Q: The target is a DUF2493 domain-containing protein from a marine sediment metagenome.

Target sequence: MKVGFTGTRQGMTDVQCARLELALKELGATEFHHGDCIGADFQAALIVQGMEGIKIVCHPPENPKFRANVPLRPGDTIFPTRHYIERNHDIVDACEHLLVAPLYNAETQRSGTWATYRYAVSRKLPITIIKR

Starting antibody Fv: VH: QVQLQQSDAELVKPGASVKISCKASGYNTTYFHMHWVKQKPEQGLEWIGYIFPALGLTKYNEKFKGKATLTADKSSSTAYMQLNSLTSEDSAVYFCKMGYDEYWGQGTTLTVSS VL: DIVMTQSQKFMSTSLGNRVSVTCKASQNVLKQIAWFQQKPGQSPKTLIYSASKRHSGVPDRFTGSGSGTDFTLTINNVQSEDLAEYFCQQNMYYPDTFGGGTKLEIK

Modelled complex:
């Protein structure tokens, strides 16, 4: 299963980190796509690095200030940088399931994480919310 | 080449505490789970828990809560396990194991003898 | 906790034979199974992860199969260096748990 991820620059709680790990196991993930952003993307990528059998696919942002630069393992992939909106759409379009780790459990209008969620809904992609 | 070097064997008295170290070379272990595993002679393996230094996470097998405390020194890529209130049941070989690539330390033998 | 059962504690075989080590989980663990080899006086060595994927440097004669609750490590063309104890482990749910081990003797 190709699994995409979106989360905030504020990061995940310990509970969200544990829930993410379990969700990836339950989905039978073989690929993990993330935005290489500071905060939640960084945390999630590090967790997946410790999970056997999951290839990491990195979709980095154009702005180097927010780029986490997660170290790559052999077999992991990094794409060219793109504008953050297009990069988020690429993640959704490349995957069969989206994991969303929001700052708040309720949807907000001015959240990049929730904007990616709304795009996935429009594409009828299955979604799991990694609640706080 | 990843190598996990554990501290030397320990012989201790009941009621004491011991701190076992696990130093990595070839990897910055702050970015990975470091697991700890107990093996008694002629018995199976038991998972104690892990520490994930970069994320500030620890997870314990409930059986070992209060017995084991996991810490790490990020600057030296060294993980530690402290075992408290030792009894003869704590006599075992203890391994550290990296969560990725599945490399194991050489083991540290702990003997608790009255 | 998930109980991992290796029903055969000892197996004996001859060089060149095929042997199968079995492991049963007390509940569904999907493909979250690893297999380890431990030679006398040594630390364990990972052979298989994700039920069927060989770890780096592991010979092709080691294969893993199964999903759900029933898992098998198969050793084809057994070699003298395969004298070891073999353990399964699930990592689907914490705590991680191990099978009791199967000792392979080579005649």
């Amino acid at each position: 299963m190709k699994v995409g991820f979106t989360g905030t620059r504020q990061g995940m709680t310990d509970v969200q980190c544990a829930r993410l790990e379990l969700a990836l196991k339950e989905l039978g993930a073989t690929e993990f796509h993330h935005g290489d952003c500071i905060g939640a993307d960084f945390q999630a990528a590090l967790i997946v690095q410790g999970m056997e059998g999951i290839k990491i696919v990195c979709h980095p942002p154009e702005n180097p200030k927010f780029r986490a630069n997660v170290p790559l393992r052999p077999g992991d992939t990094i794409f060219p940088t793109r504008h953050y909106i297009e990069r988020n759409h690429d993640i959704v379009d490349a995957c069969e399931h989206l994991l969303v780790a929001p700052l708040y459990n309720a949807e907000t209008q001015r959240s990049g994480t929730w904007a990616t969620y709304r795009y996935a809904v429009s594409r009828k992609l299955p979604i799991t919310i990694i609640k706080r | 080449q990843v190598q996990l070097q554990q501290s030397d064997a320990e012989l201790v008295k009941p009621g004491a505490s011991v701190k076992i170290s696990c130093k990595a070379s070839g990897y910055n272990t702050t970015y990975f789970h470091m697991h700890w595993v107990k093996q008694k002679p002629e018995q199976g393996l038991e998972w104690i828990g892990y520490i994930f230094p970069a994320l500030g996470l620890t997870k314990y097998n409930e059986k070992f809560k209060g017995k084991a405390t996991l810490t790490a020194d990020k600057s030296s890529s060294t993980a530690y396990m402290q075992l408290n209130s030792l009894t003869s049941e704590d006599s075992a070989v203890y391994f550290c194991k990296m969560g990725y690539d599945e490399y194991w330390g050489q083991g540290t033998t702990l003997t608790v003898s009255s | 906790d998930i109980v991992m059962t290796q029903s055969q504690k000892f197996m004996s075989t001859s060089l060149g034979n095929r042997v199968s080590v079995t492991c049963k989980a007390s509940q569904n663990v999907l493909k979250q199974i690893a297999w380890f080899q431990q030679k006398p006086g040594q630390s364990p060595k990972t052979l298989i992860y994700s039920a069927s994927k060989r770890h780096s440097g592991v010979p092709d004669r080691f294969t893993g199969s199964g999903s759900g609750t029933d898992f098998t490590l198969t050793i084809n063309n057994v070699q003298s260096e395969d004298l070891a104890e073999y353990f399964c482990q699930q990592n689907m749910y914490y705590p991680d748990t191990f099978g009791g081990g199967t000792k392979l003797e080579i005649k």

A: All structures and binding effects here are computed predictions, not laboratory measurements.

Q: With each chain numbered sequentially, heavy G99 in CDR-H3 only grazes target G50. Any binding benefit from G99A?

A: None. It's a predicted liability, so the starting design remains the template. The mutant has no reliable pose to show why the added methyl hurts.

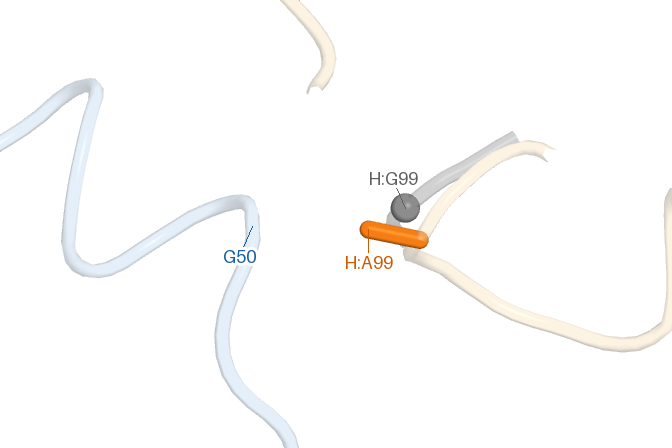
Heavy G99A beside target G50, with the old side chain gray, the new one orange and target residues blue. Each close-up shows one of several predicted models, with close polar atoms joined by dashes; the discussion ignores those that don't recur across predictions.

Q: Heavy Y31 in CDR-H1 rests on target L46, and light Y93 in CDR-L3 on target L22. Do heavy Y31E and light Y93V together disrupt association?

A: Yes, predicted association is severely disrupted. No dependable pose emerges. Stripping aromatic rings from two leucines may cost hydrophobic contact, but the mutations' effects can't be separated.

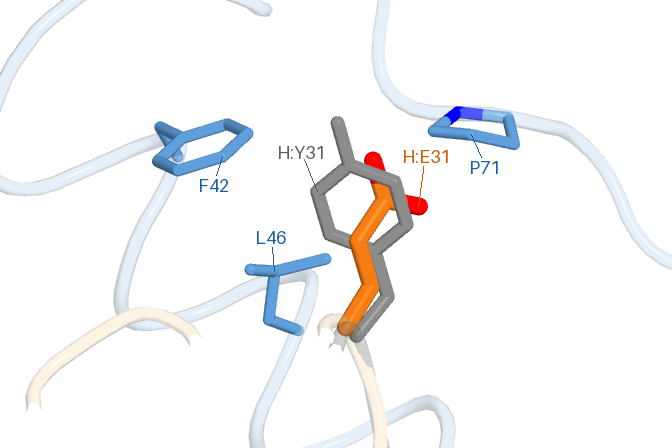
Heavy Y31E, overlaid on the template's pose, with target F42, L46 and P71.

Q: Back at the glycine grazing target G50, would heavy G99Q be a step backward?

A: Yes, predicted binding worsens. The pose is uncertain, though with alanine also losing, this template may have little room there.

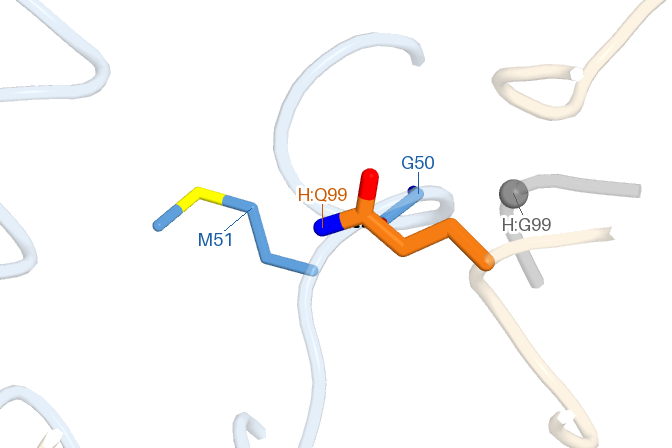
Heavy G99Q with target G50 and M51.

Q: Heavy Y31 lies against target L46, heavy G99 brushes target G50, and heavy Y100 in CDR-H3 leans on target R73. Is combining Y31F, G99A and Y100Q harmful or helpful to the complex?

A: Very helpful, by prediction, and this mutant becomes the template. Heavy F31 nestles against target F42, L46 and P71, a nonpolar patch that should suit a plain ring. Heavy Q100 contacts target Q49 and hydrogen-bonds to its backbone, while heavy F32 loses touch with that residue. Heavy A99 just skims target G50 and E52. Alanine lost on its own, so it may depend on its partners or simply be outweighed by them.

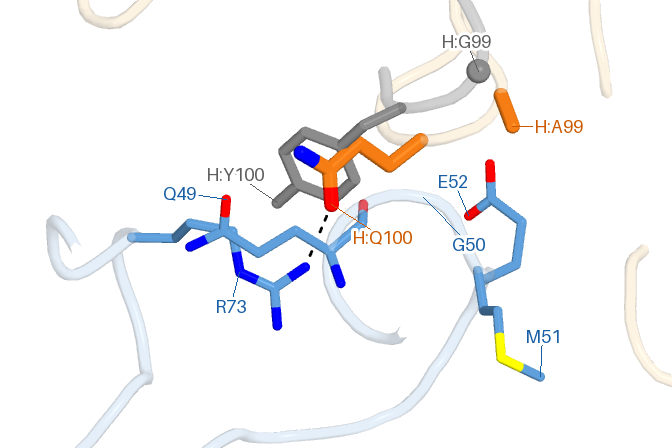
Heavy Y100Q and G99A with target Q49, G50, E52 and R73.

Q: With heavy F31 on that patch and heavy A99 skimming target G50 and E52, does the binder attach better after F31N plus A99G?

A: No, it is predicted to attach far less well. There is no trustworthy pose, but small, polar asparagine seems a poor cover for the patch. The glycine's share is unknown.

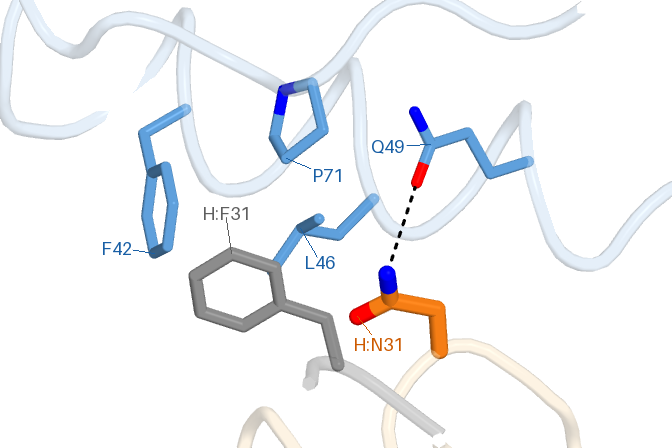
Heavy F31N with target F42, L46, Q49 and P71.

Q: Heavy F31Y alone restores tyrosine where the ring meets target F42, L46 and P71. Does the binder become less sticky?

A: Yes, it is computed to be much less sticky. Although the pose is unresolved, only a hydroxyl has been added, so phenylalanine itself matters in this template. The patch probably can't accommodate that extra polar group.

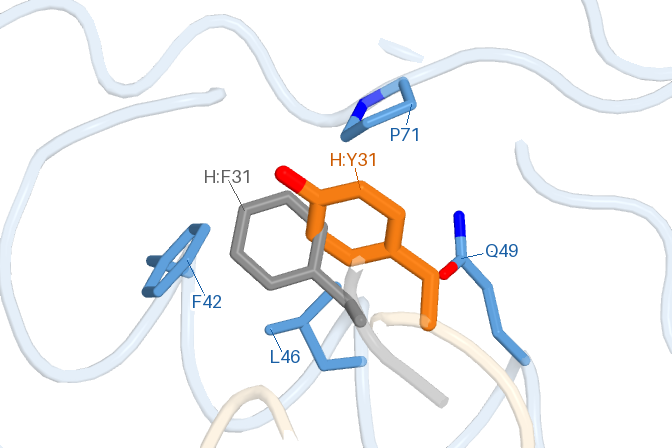
Heavy F31Y with target F42, L46, Q49 and P71.

Q: Light Q32 in CDR-L1 sits against target K25. Any binding benefit from Q32Y?

A: None. It's a large predicted liability. Tyrosine keeps the contact and adds a hydrogen bond to the backbone of target K25. Elsewhere, heavy L57 picks up target C17, while heavy Q100 stops pressing against target Q49. These contacts don't readily explain so large a loss.

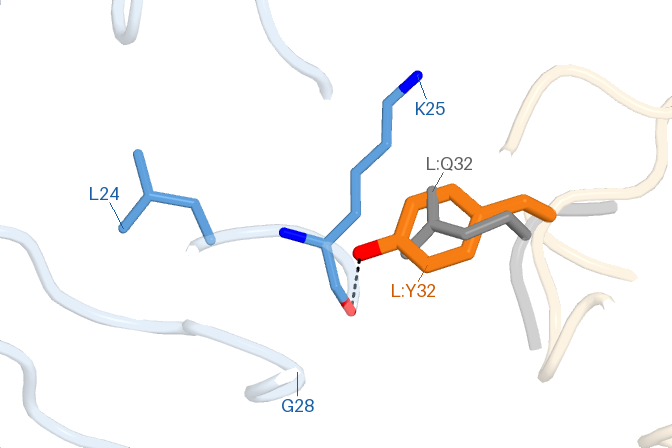
Light Q32Y with target L24, K25 and G28.

Q: Heavy A54 in CDR-H2 scarcely reaches target L46, and heavy Q100 touches target Q49 and bonds to its backbone. Does A54Y with Q100N disrupt association?

A: Yes, modelled association is badly disrupted, and no clear pose remains. Tyrosine may crowd the surface, or the shorter asparagine may miss the hydrogen bond.

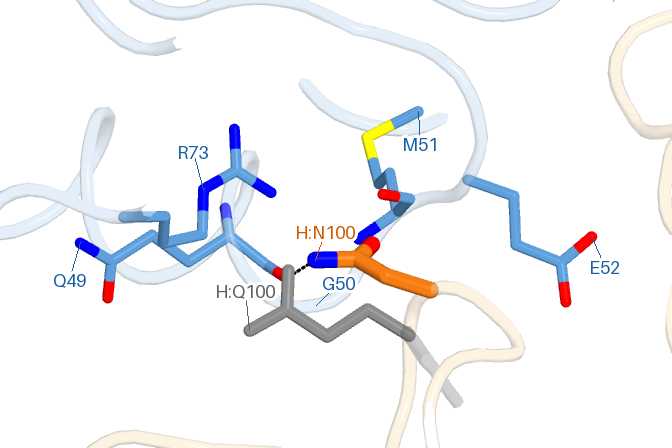
Heavy Q100N with target Q49, G50, E52 and R73.

Q: Light Y94 in CDR-L3 lies along target E21 and hydrogen-bonds to it. Would Y94H be a step backward?

A: Yes, expected binding worsens sharply. The new contacts are uncertain, but histidine may be too short to replace the bond from tyrosine's hydroxyl.

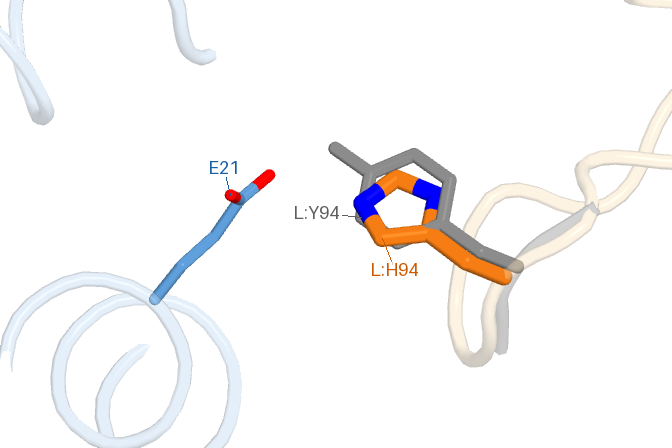
Light Y94H with target E21.

Q: Heavy L57 in CDR-H2 touches target D14, and heavy Q100 bonds to the backbone of target Q49. Is L57K with Q100R harmful or helpful?

A: Very harmful, according to the prediction. Heavy K57 forms a salt bridge with target D14. Heavy R100 meets target Q49 and R73, but loses the hydrogen bond and brings two positive charges together. Those costs may outweigh the bridge, though neither mutation appears alone.

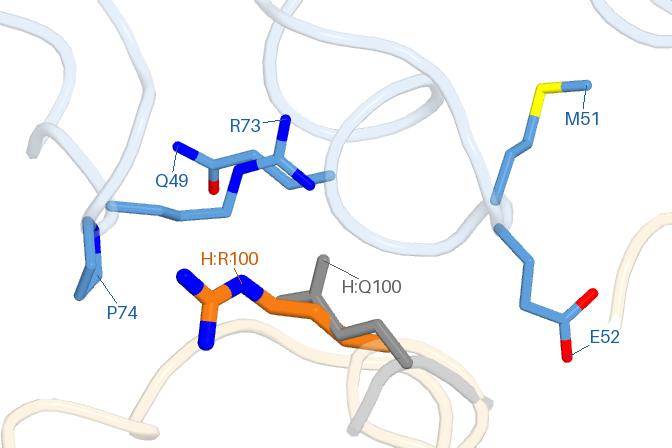
Heavy Q100R with target Q49, E52 and R73.

Q: Heavy F31 covers the nonpolar patch, heavy L57 meets target D14, and heavy A99 brushes target G50 and E52. After F31L, L57H and A99Y, does the binder attach better?

A: No, modelled attachment is far weaker. Without a credible pose the cause stays open: leucine may cover the patch less fully, tyrosine may not fit, and histidine could contribute too.

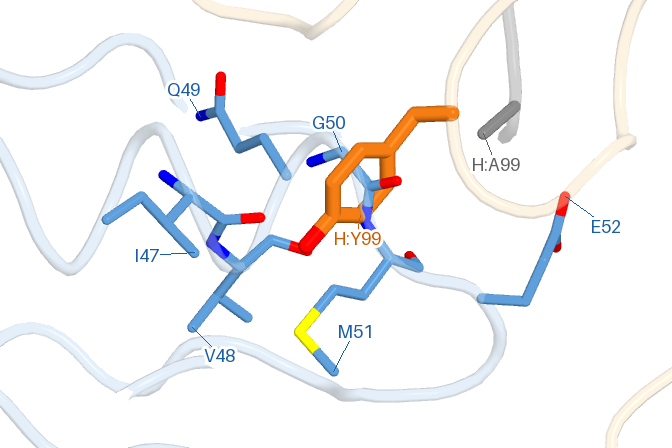
Heavy A99Y, overlaid on the template's pose, with target I47 through E52.

Q: Light N91 in CDR-L3 makes a backbone hydrogen bond to target K25. With N91R, does the binder become less sticky?

A: No, it is predicted to become stickier, and this mutant is the new template. The backbone bond survives, and arginine adds a salt bridge to target E52. Its length and positive charge likely explain the gain.

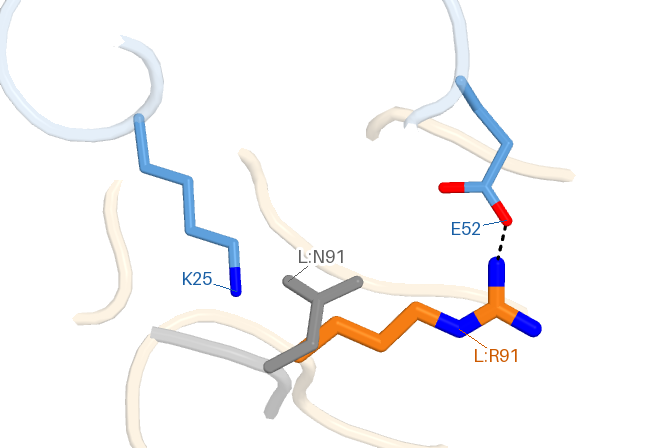
Light N91R with target K25 and E52.

Q: Heavy E102 in CDR-H3 sits near target E52, acid beside acid. Any binding benefit from E102Y?

A: No real benefit or harm is predicted, so the template keeps glutamate. Tyrosine removes the like-charge pairing but finds no lasting target contact, suggesting that the repulsion costs little.

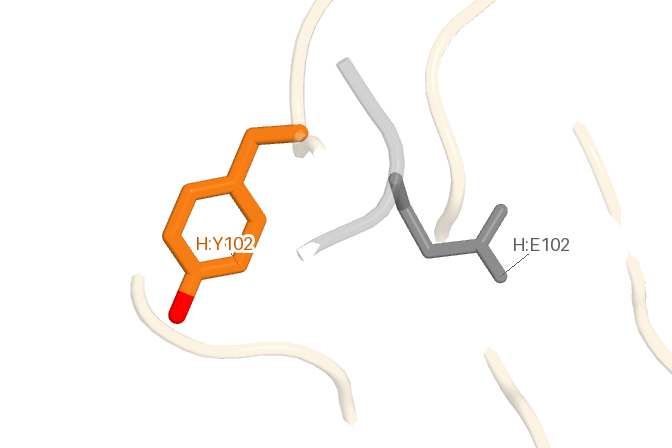
Heavy E102Y, with the template overlaid on the mutant's pose and no target residue near enough to draw.

Q: In this template heavy A99 rests against target G50, and light Y93 against target L22. Do heavy A99G and light Y93V disrupt association?

A: Yes, computed association is greatly disrupted. Glycine only grazes target G50, and valine has no stable target contact, although heavy H33 now meets target G50. Both mutations shrink a side chain, so lost packing at either or both is a plausible cause.

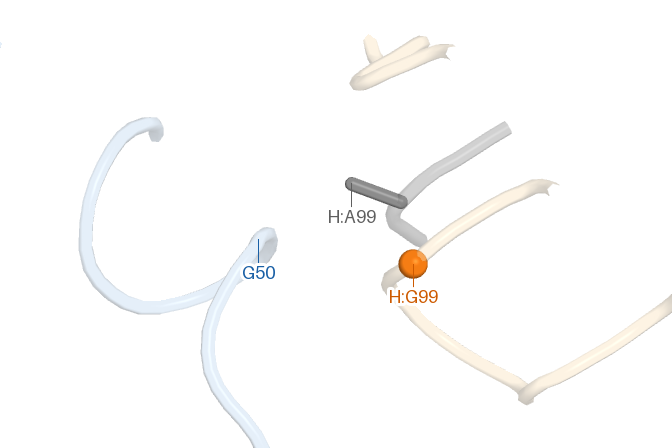
Heavy A99G with target G50.

Q: Heavy F52 in CDR-H2 lies on target L46 and I47, and light L30 in CDR-L1 on target E26. Would heavy F52L with light L30K be a step backward?

A: No, a predicted step forward, and both enter the template. Heavy L52 keeps only target L46. Light K30 still touches target E26 and adds a hydrogen bond to its backbone. Elsewhere, heavy F31 gains a backbone hydrogen bond to target Q49, and heavy H33 settles on target I47 and G50. Heavy L55 leaves target I47, heavy Q100 no longer rests on target Q49, and heavy E102 is no longer near target E52. Lysine probably suits its acidic neighbour, and the smaller leucine may let the loops reseat, but neither can take sole credit.

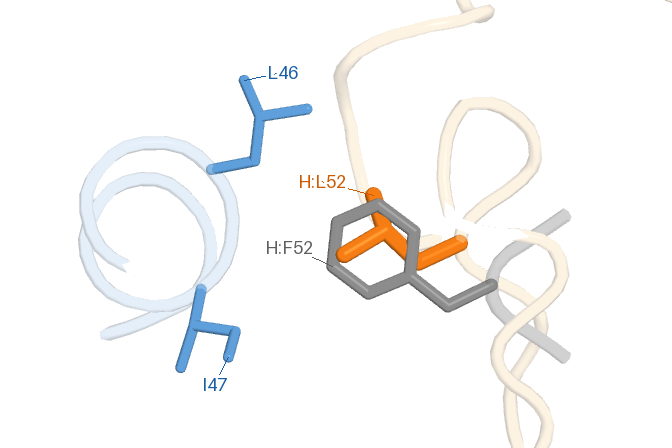
Heavy F52L with target L46 and I47.

Q: Which design is best overall?

A: That last mutant, predicted to bind far better than the start. It carries heavy Y31F, F52L, G99A and Y100Q, plus light L30K and N91R.

Final sequence: VH: QVQLQQSDAELVKPGASVKISCKASGYNTTFFHMHWVKQKPEQGLEWIGYILPALGLTKYNEKFKGKATLTADKSSSTAYMQLNSLTSEDSAVYFCKMAQDEYWGQGTTLTVSS VL: DIVMTQSQKFMSTSLGNRVSVTCKASQNVKKQIAWFQQKPGQSPKTLIYSASKRHSGVPDRFTGSGSGTDFTLTINNVQSEDLAEYFCQQRMYYPDTFGGGTKLEIK

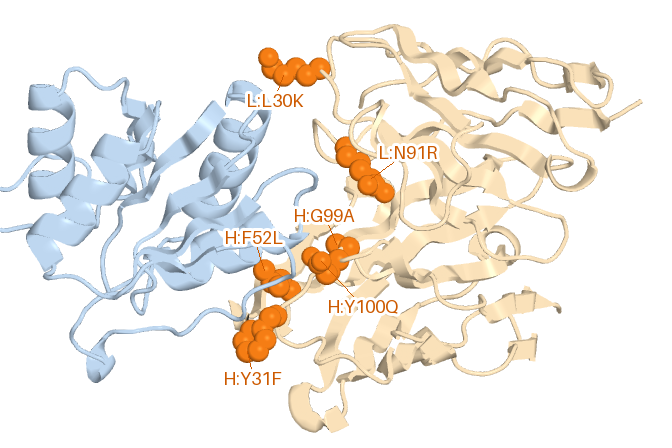
The final complex, with the target pale blue, the binder pale orange and side chains that differ from the start as orange spheres.

Q: What does this target want from a binder?

A: The predictions favor nonpolar cover over target F42, L46 and P71, led by phenylalanine at heavy 31, with leucines at heavy 52 and 55 alongside. They also favor arginine at light 91 to reach target E52, and tyrosine at light 94 to bond with target E21.

With support only from combined mutations, they favor lysine at light 30 beside target E26, tyrosine at light 93 on target L22, alanine at heavy 99, and neutral glutamine at heavy 100, which ends up hydrogen-bonded to target R73.

They argue against polar groups at heavy 31, tyrosine at light 32, large side chains at heavy 99 and, more tentatively, positive charge near target R73. A new hydrogen bond or salt bridge does not by itself ensure better predicted binding.